# Side-chain swaps in a nanobody against Prp

The target was the bacterial ribosomal-processing cysteine protease Prp.

Target sequence: MIRIATNGLTACQITGHAGYAPKGSDIVCAAVTGIWIGLGFSLEAHSDCLIDVKEIDDGYTMTISHPDASSDLLMKAFITSVSVIADSYPKHIKVITS

Starting nanobody, numbered sequentially: QVQLVESGGGLVQAGGSLRLSCAASGITFSDFTNGWYRQAPGKERELVAGIMLVRGRLYYADSVKGRFTISRDNAKNTVYLQMNSLKPEDTAVYYCAAMDHLRLGKRYWGQGTQVTVSS

Folding the sequences together gives this model.
């Protein structure tokens, strides 16, 4: 199961594995991975914020310093995108907002 | 096999200048967000200058603005940090890094180069 935790605007964490299909054929893992990658690129492209990514035991954390209106919107878009996938694959993805 | 090798550190008097270099193999710096970090004894590693992958936006920590300049030579696959008007507070081990957005933000590190600024 992939677990996505966020405080809504300035931090997100991704851990675990979808377990939907074998590595290389797991469309659930690929969809979430693509959305995470898109968030990182979009923050650099459309915000003046600074992102800090740290590797943890079973995943990554991304934190945002100097947030602005663009980074807030991009974080909301990220949460919406992963929540839509989690609704379609509830056995494989969980989103936790704190 | 990603390898980042820093060079150009050393001992310098306050007010002096140094130019750090970071040569990469196994990656192309222009495909990554690049950064120079420093770590003083007893402190956490901090980002002092960066080149964002997207649009090439430059970042400088407030403590180094106007004194440090980050640049990249793509033909040499090398990132530089020009450090001018050095202060004793700039004494640290300096690390170059490359952050891979396509690997969820994984960062590759060099081994570091010592910069010591004497008063």

All structures were computed models of the complex, and all binding outcomes were predictions drawn from them rather than measurements.

## G105R

Binder G105, in CDR3, only grazed target V53. Predicted affinity for G105R was flagged sharply down, and the swap was dropped. The variant could not be placed reliably on Prp. Arginine may have been too bulky, or the loop may have needed glycine's flexibility.

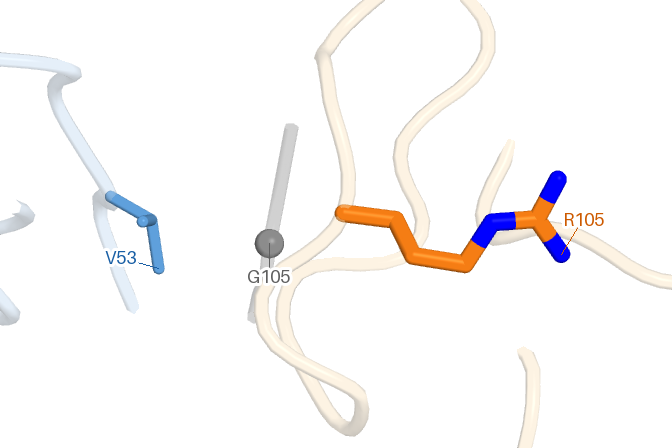
G105R laid onto the earlier pose near target V53, with the old side chain gray, the new one orange and target residues blue. The close-ups each come from a single predicted structure, whose polar contacts are dashed; some don't hold up in repeat predictions, and the text doesn't count them.

## L53H/R103F

In CDR2, L53 packed against target F41 and made a backbone hydrogen bond to target E44; in CDR3, R103 brushed target Y60. Against the best design so far, L53H/R103F was predicted to bind more weakly and was set aside. No dependable pose emerged. Histidine may have suited the hydrophobic contact less well, but the swaps could not be separated.

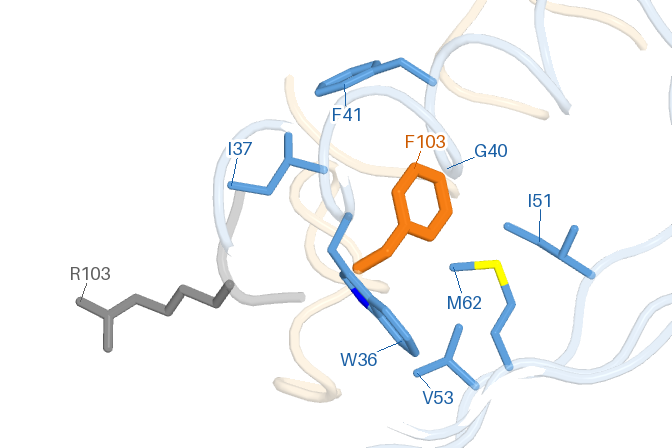
R103F laid onto the earlier pose, with target residues including W36, I37, F41 and V53.

## V54H/L102E

Binder V54 lay against target F41, E44 and A45, with a backbone hydrogen bond to E44. Binder L102 also rested on F41. The variant's modeled grip was far looser, and it was discarded. Its pose was uncertain. Crowding by histidine or a charge beside the aromatic ring could each have been responsible.

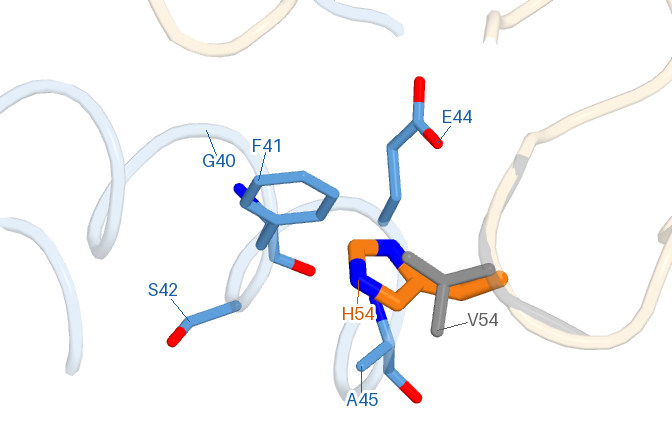
V54H laid onto the earlier pose near target F41, E44 and A45.

## L102Y/K106H

In CDR3, L102 leaned on target F41, while K106 barely reached target E55 and Y60. Predicted affinity was flagged up, and L102Y/K106H became the best design so far. Y102 covered target I37 as well as F41, and H106 hydrogen-bonded to E55 and packed against Y60. The rings plausibly fitted these aromatic surfaces better, though this variant could not divide the credit.

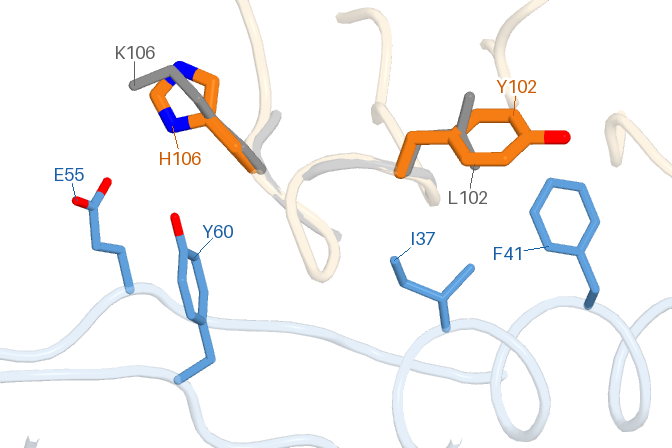
L102Y/K106H with target I37, F41, E55 and Y60.

## M52Q

Binder M52, in CDR2, lay against target E44. Compared with the best design so far, M52Q was predicted to bind more strongly and was carried forward. Q52 kept that packing, while binder R57 lost a hydrogen bond to the backbone of target C49. The contacts did not explain the gain, although a polar amide may be a better neighbor for glutamate.

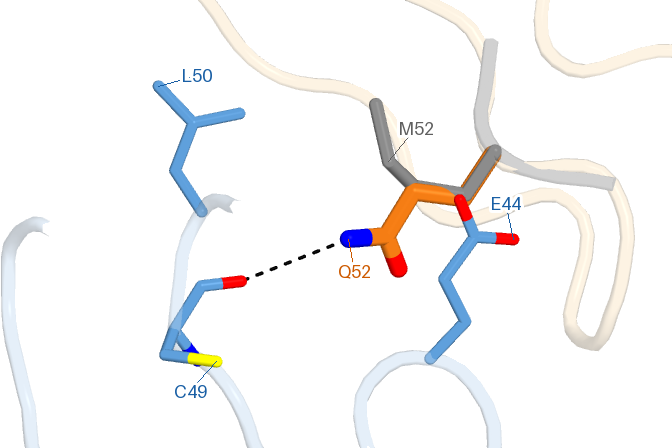
M52Q with target E44, C49 and L50.

## R57Y

Binder R57, in CDR2, now held target loop residue D48 through packing, a salt bridge and a hydrogen bond to its backbone. The R57Y variant's computed grip was looser, so arginine stayed. Tyrosine hardly touched D48, suggesting that a neutral ring could not replace the charge pairing.

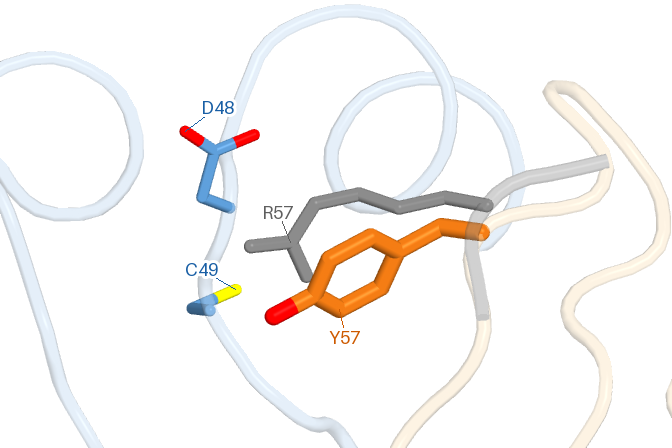
R57Y with target D48 and C49.

## L53P

Binder L53 still contacted target F41 and hydrogen-bonded through its backbone to target E44. Predicted affinity for L53P was flagged far down, and leucine was retained. The model settled on no trustworthy pose. Proline restricts the backbone and lacks an amide hydrogen, either of which might have disrupted CDR2's hold on the helix.

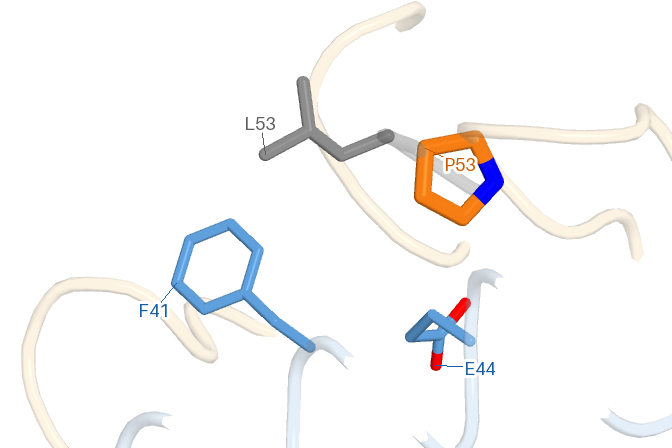
L53P with target F41 and E44.

## R57Q

This swap replaced the binder arginine that paired with target D48. Relative to the best design so far, R57Q was weaker in the prediction and was not kept. Glutamine only skimmed target S47 and D48, and binder M99 lost contact with target I51. As with tyrosine, the missing positive charge was a likely cause.

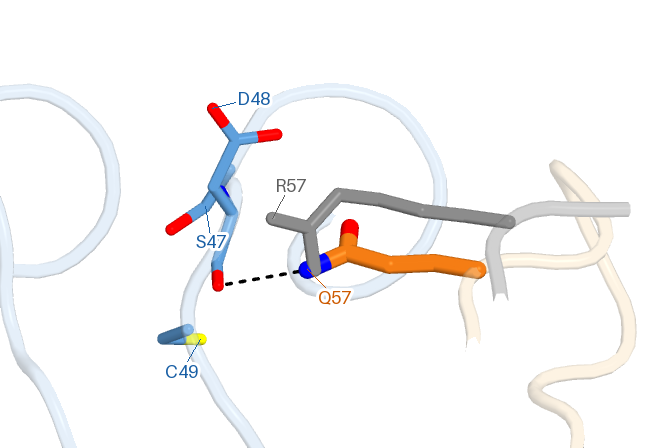
R57Q with target S47, D48 and C49.

## H106K

Binder H106 made only light contact with target E55 and Y60 in the current model. With the original lysine restored, the predicted grip was looser, so histidine stayed. K106 formed a salt bridge with E55 and packed against Y60, so the contacts did not account for the loss. The reversal suggested that histidine had contributed to the earlier paired gain.

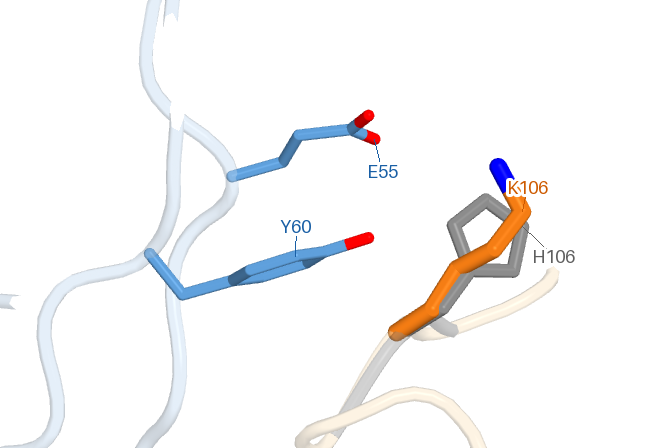
H106K with target E55 and Y60.

## G105N/R107G

Binder G105 grazed target V53, while binder R107 formed a salt bridge with target D52 and a hydrogen bond to the V53 backbone. Predicted affinity was flagged steeply down, and the pair was rejected. No reliable pose was found. Filling position 105 may again have been costly, but a glycine at 107 could also have loosened the loop.

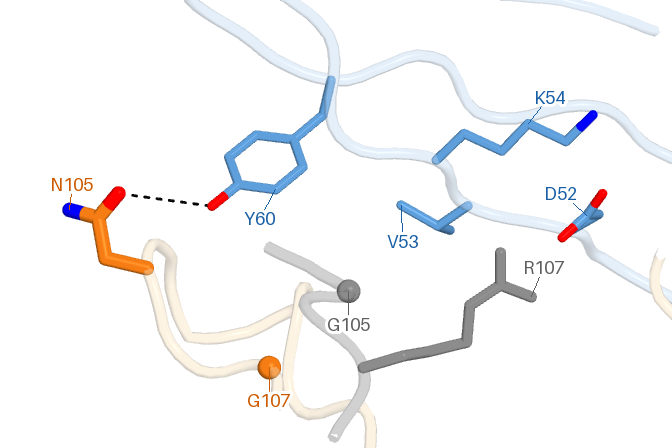
G105N/R107G with target D52, V53, K54 and Y60.

## Y102R

Binder Y102 rested against target F41. Set against the best design so far, Y102R was expected to bind more weakly, and tyrosine remained. Arginine still packed on F41, but a flexible, charged side chain probably matched that hydrophobic patch less well than a ring.

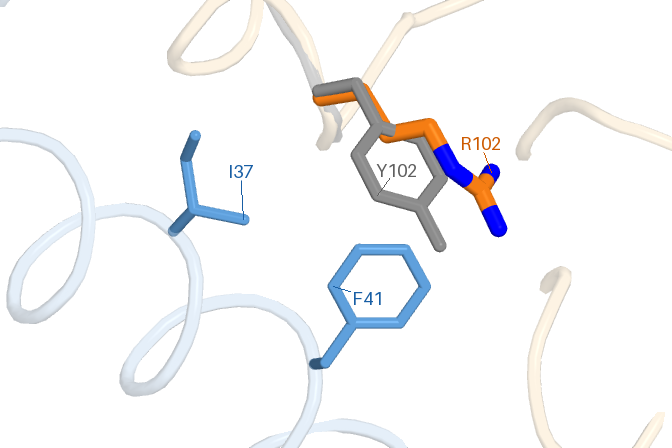
Y102R with target I37 and F41.

## R107Q

Binder R107 paired with target D52 and hydrogen-bonded to the backbone of target V53. The R107Q variant's modeled grip was tighter, making it the best design so far. Glutamine barely met either residue. Elsewhere, binder H106 gained a hydrogen bond to target Y60, and binder R55 lost one to the backbone of target A45. CDR3 may have settled more favorably, though the contacts gave no clear explanation.

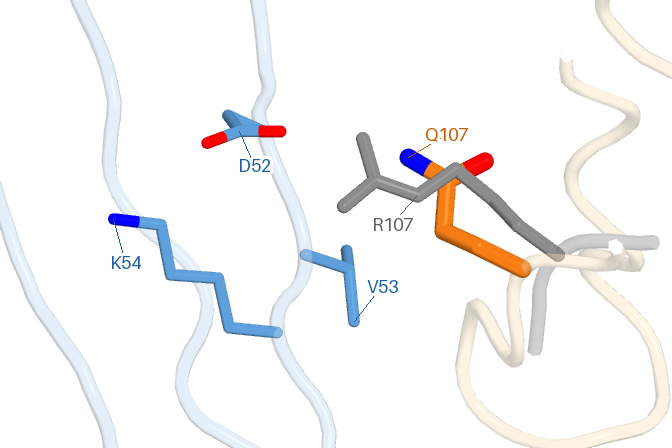
R107Q with target D52, V53 and K54.

## T33P

Binder T33, in CDR1, hydrogen-bonded to target E44. Predicted affinity for T33P was flagged heavily down, and threonine was kept. Proline touched E44 without that bond. Binder Q52 lost its packing on E44, and binder V54 lost both its backbone bond to E44 and its contact with target F41. The hydroxyl apparently helped anchor a wider network, though proline's rigidity may also have mattered.

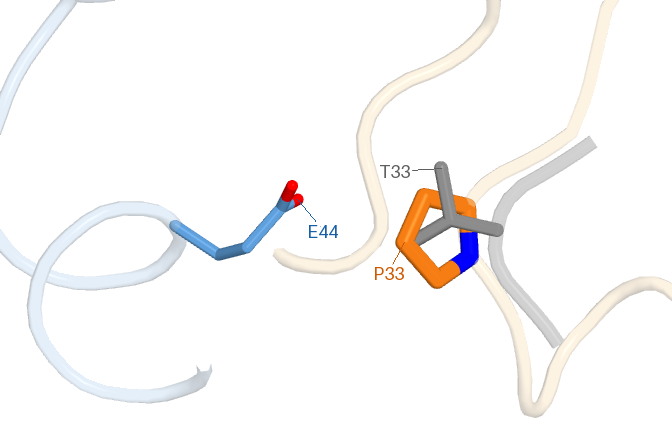
T33P with target E44.

## G105L

Binder G105 had no side chain and scarcely met target V53. Next to the best design so far, G105L was far weaker in the prediction and was dropped. Leucine reached target W36, G40 and V53, but binder H101 lost its packing against target E44. The added bulk may have displaced the loop, consistent with the other replacements of this glycine.

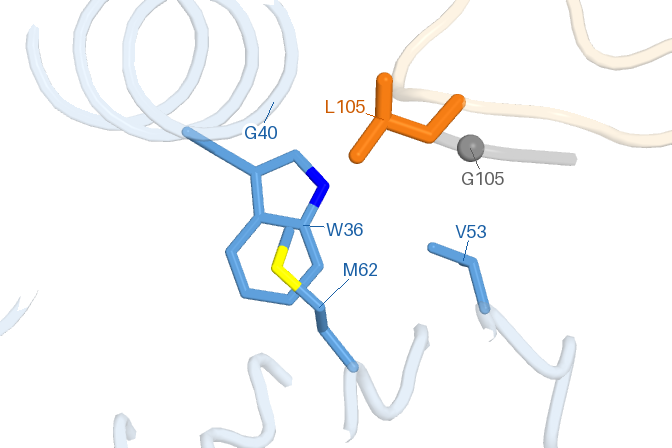
G105L with target W36, G40, V53 and M62.

## Y102M/R103T

Binder Y102 packed against target F41, and binder R103 just reached target Y60. The variant's computed grip was much looser, and neither swap was adopted. M102 kept the F41 contact, and T103 made a backbone hydrogen bond to Y60. Binder H106 traded its bond to Y60 for one to target E55, while binder M99 lost target I51 and V53. CDR3 seemed to have shifted, through either swap or both.

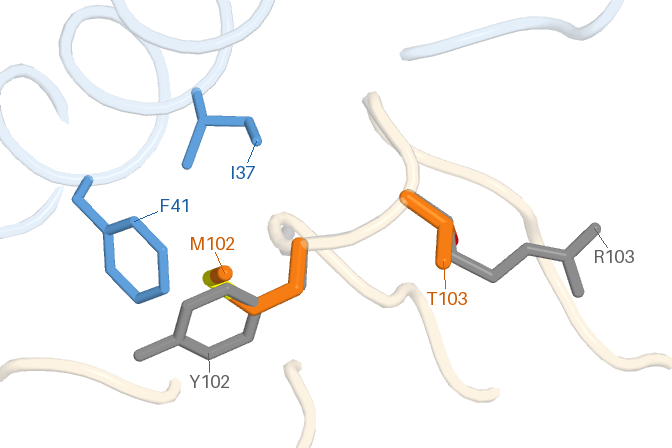
Y102M/R103T with target I37 and F41.

## R103I

Binder R103 had only a glancing contact with target Y60. Predicted affinity for R103I was flagged far down, so arginine stayed. Isoleucine touched Y60 just as lightly, leaving the loss unexplained by contacts. Arginine may have supported the loop's shape or favored the acidic surroundings.

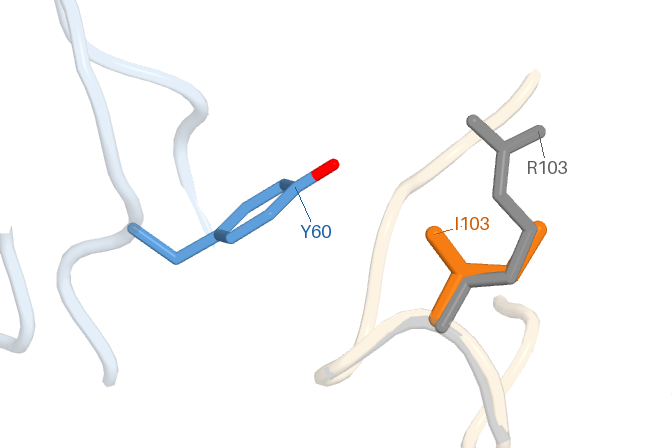
R103I with target Y60.

## The resulting design

The best design overall carried M52Q/L102Y/K106H/R107Q. It was predicted to bind far better than the starting nanobody, with a confidently modeled interface.

Final sequence: QVQLVESGGGLVQAGGSLRLSCAASGITFSDFTNGWYRQAPGKERELVAGIQLVRGRLYYADSVKGRFTISRDNAKNTVYLQMNSLKPEDTAVYYCAAMDHYRLGHQYWGQGTQVTVSS

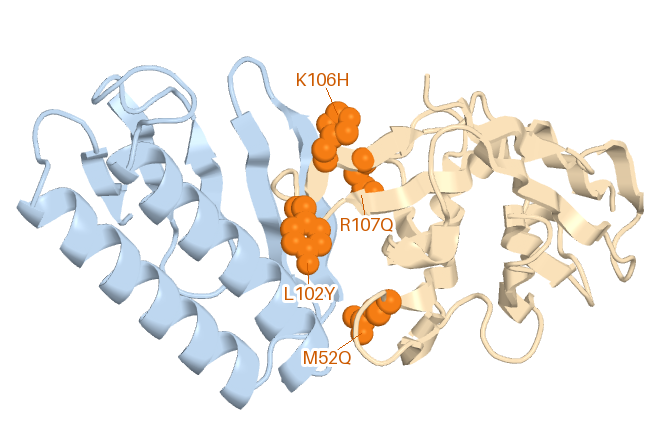
The whole final complex, with the target pale blue, the binder pale orange and the changed side chains as orange spheres.

## What the predictions favored against Prp

The interface centered on the target helix bearing F41 and E44. Target E44 took hydrogen bonds from binder T33, H101 and the backbone at L53 and V54, with glutamine preferred over methionine alongside at 52. Target F41 was covered by binder L53, V54, H101 and Y102, and the predictions favored hydrophobic or aromatic side chains there.

Target D48 suited positive charge, supplied by binder R55 and R57. Nonpolar contacts extended the interface: binder L47 and Y59 on target L50, M99 on target I51 and V53, and L104 on target W36, I37 and Y60, although these binder positions were never varied. In CDR3, the predictions favored glycine at 105, arginine at 103, histidine over lysine at 106 and glutamine over arginine at 107.

They disfavored proline at binder 33 or 53, neutral replacements at 57 and any side chain tried at 105. Contacts alone were a poor guide: lightly touching residues could matter greatly, and salt bridges to target D52 or E55 did not bring better predicted binding.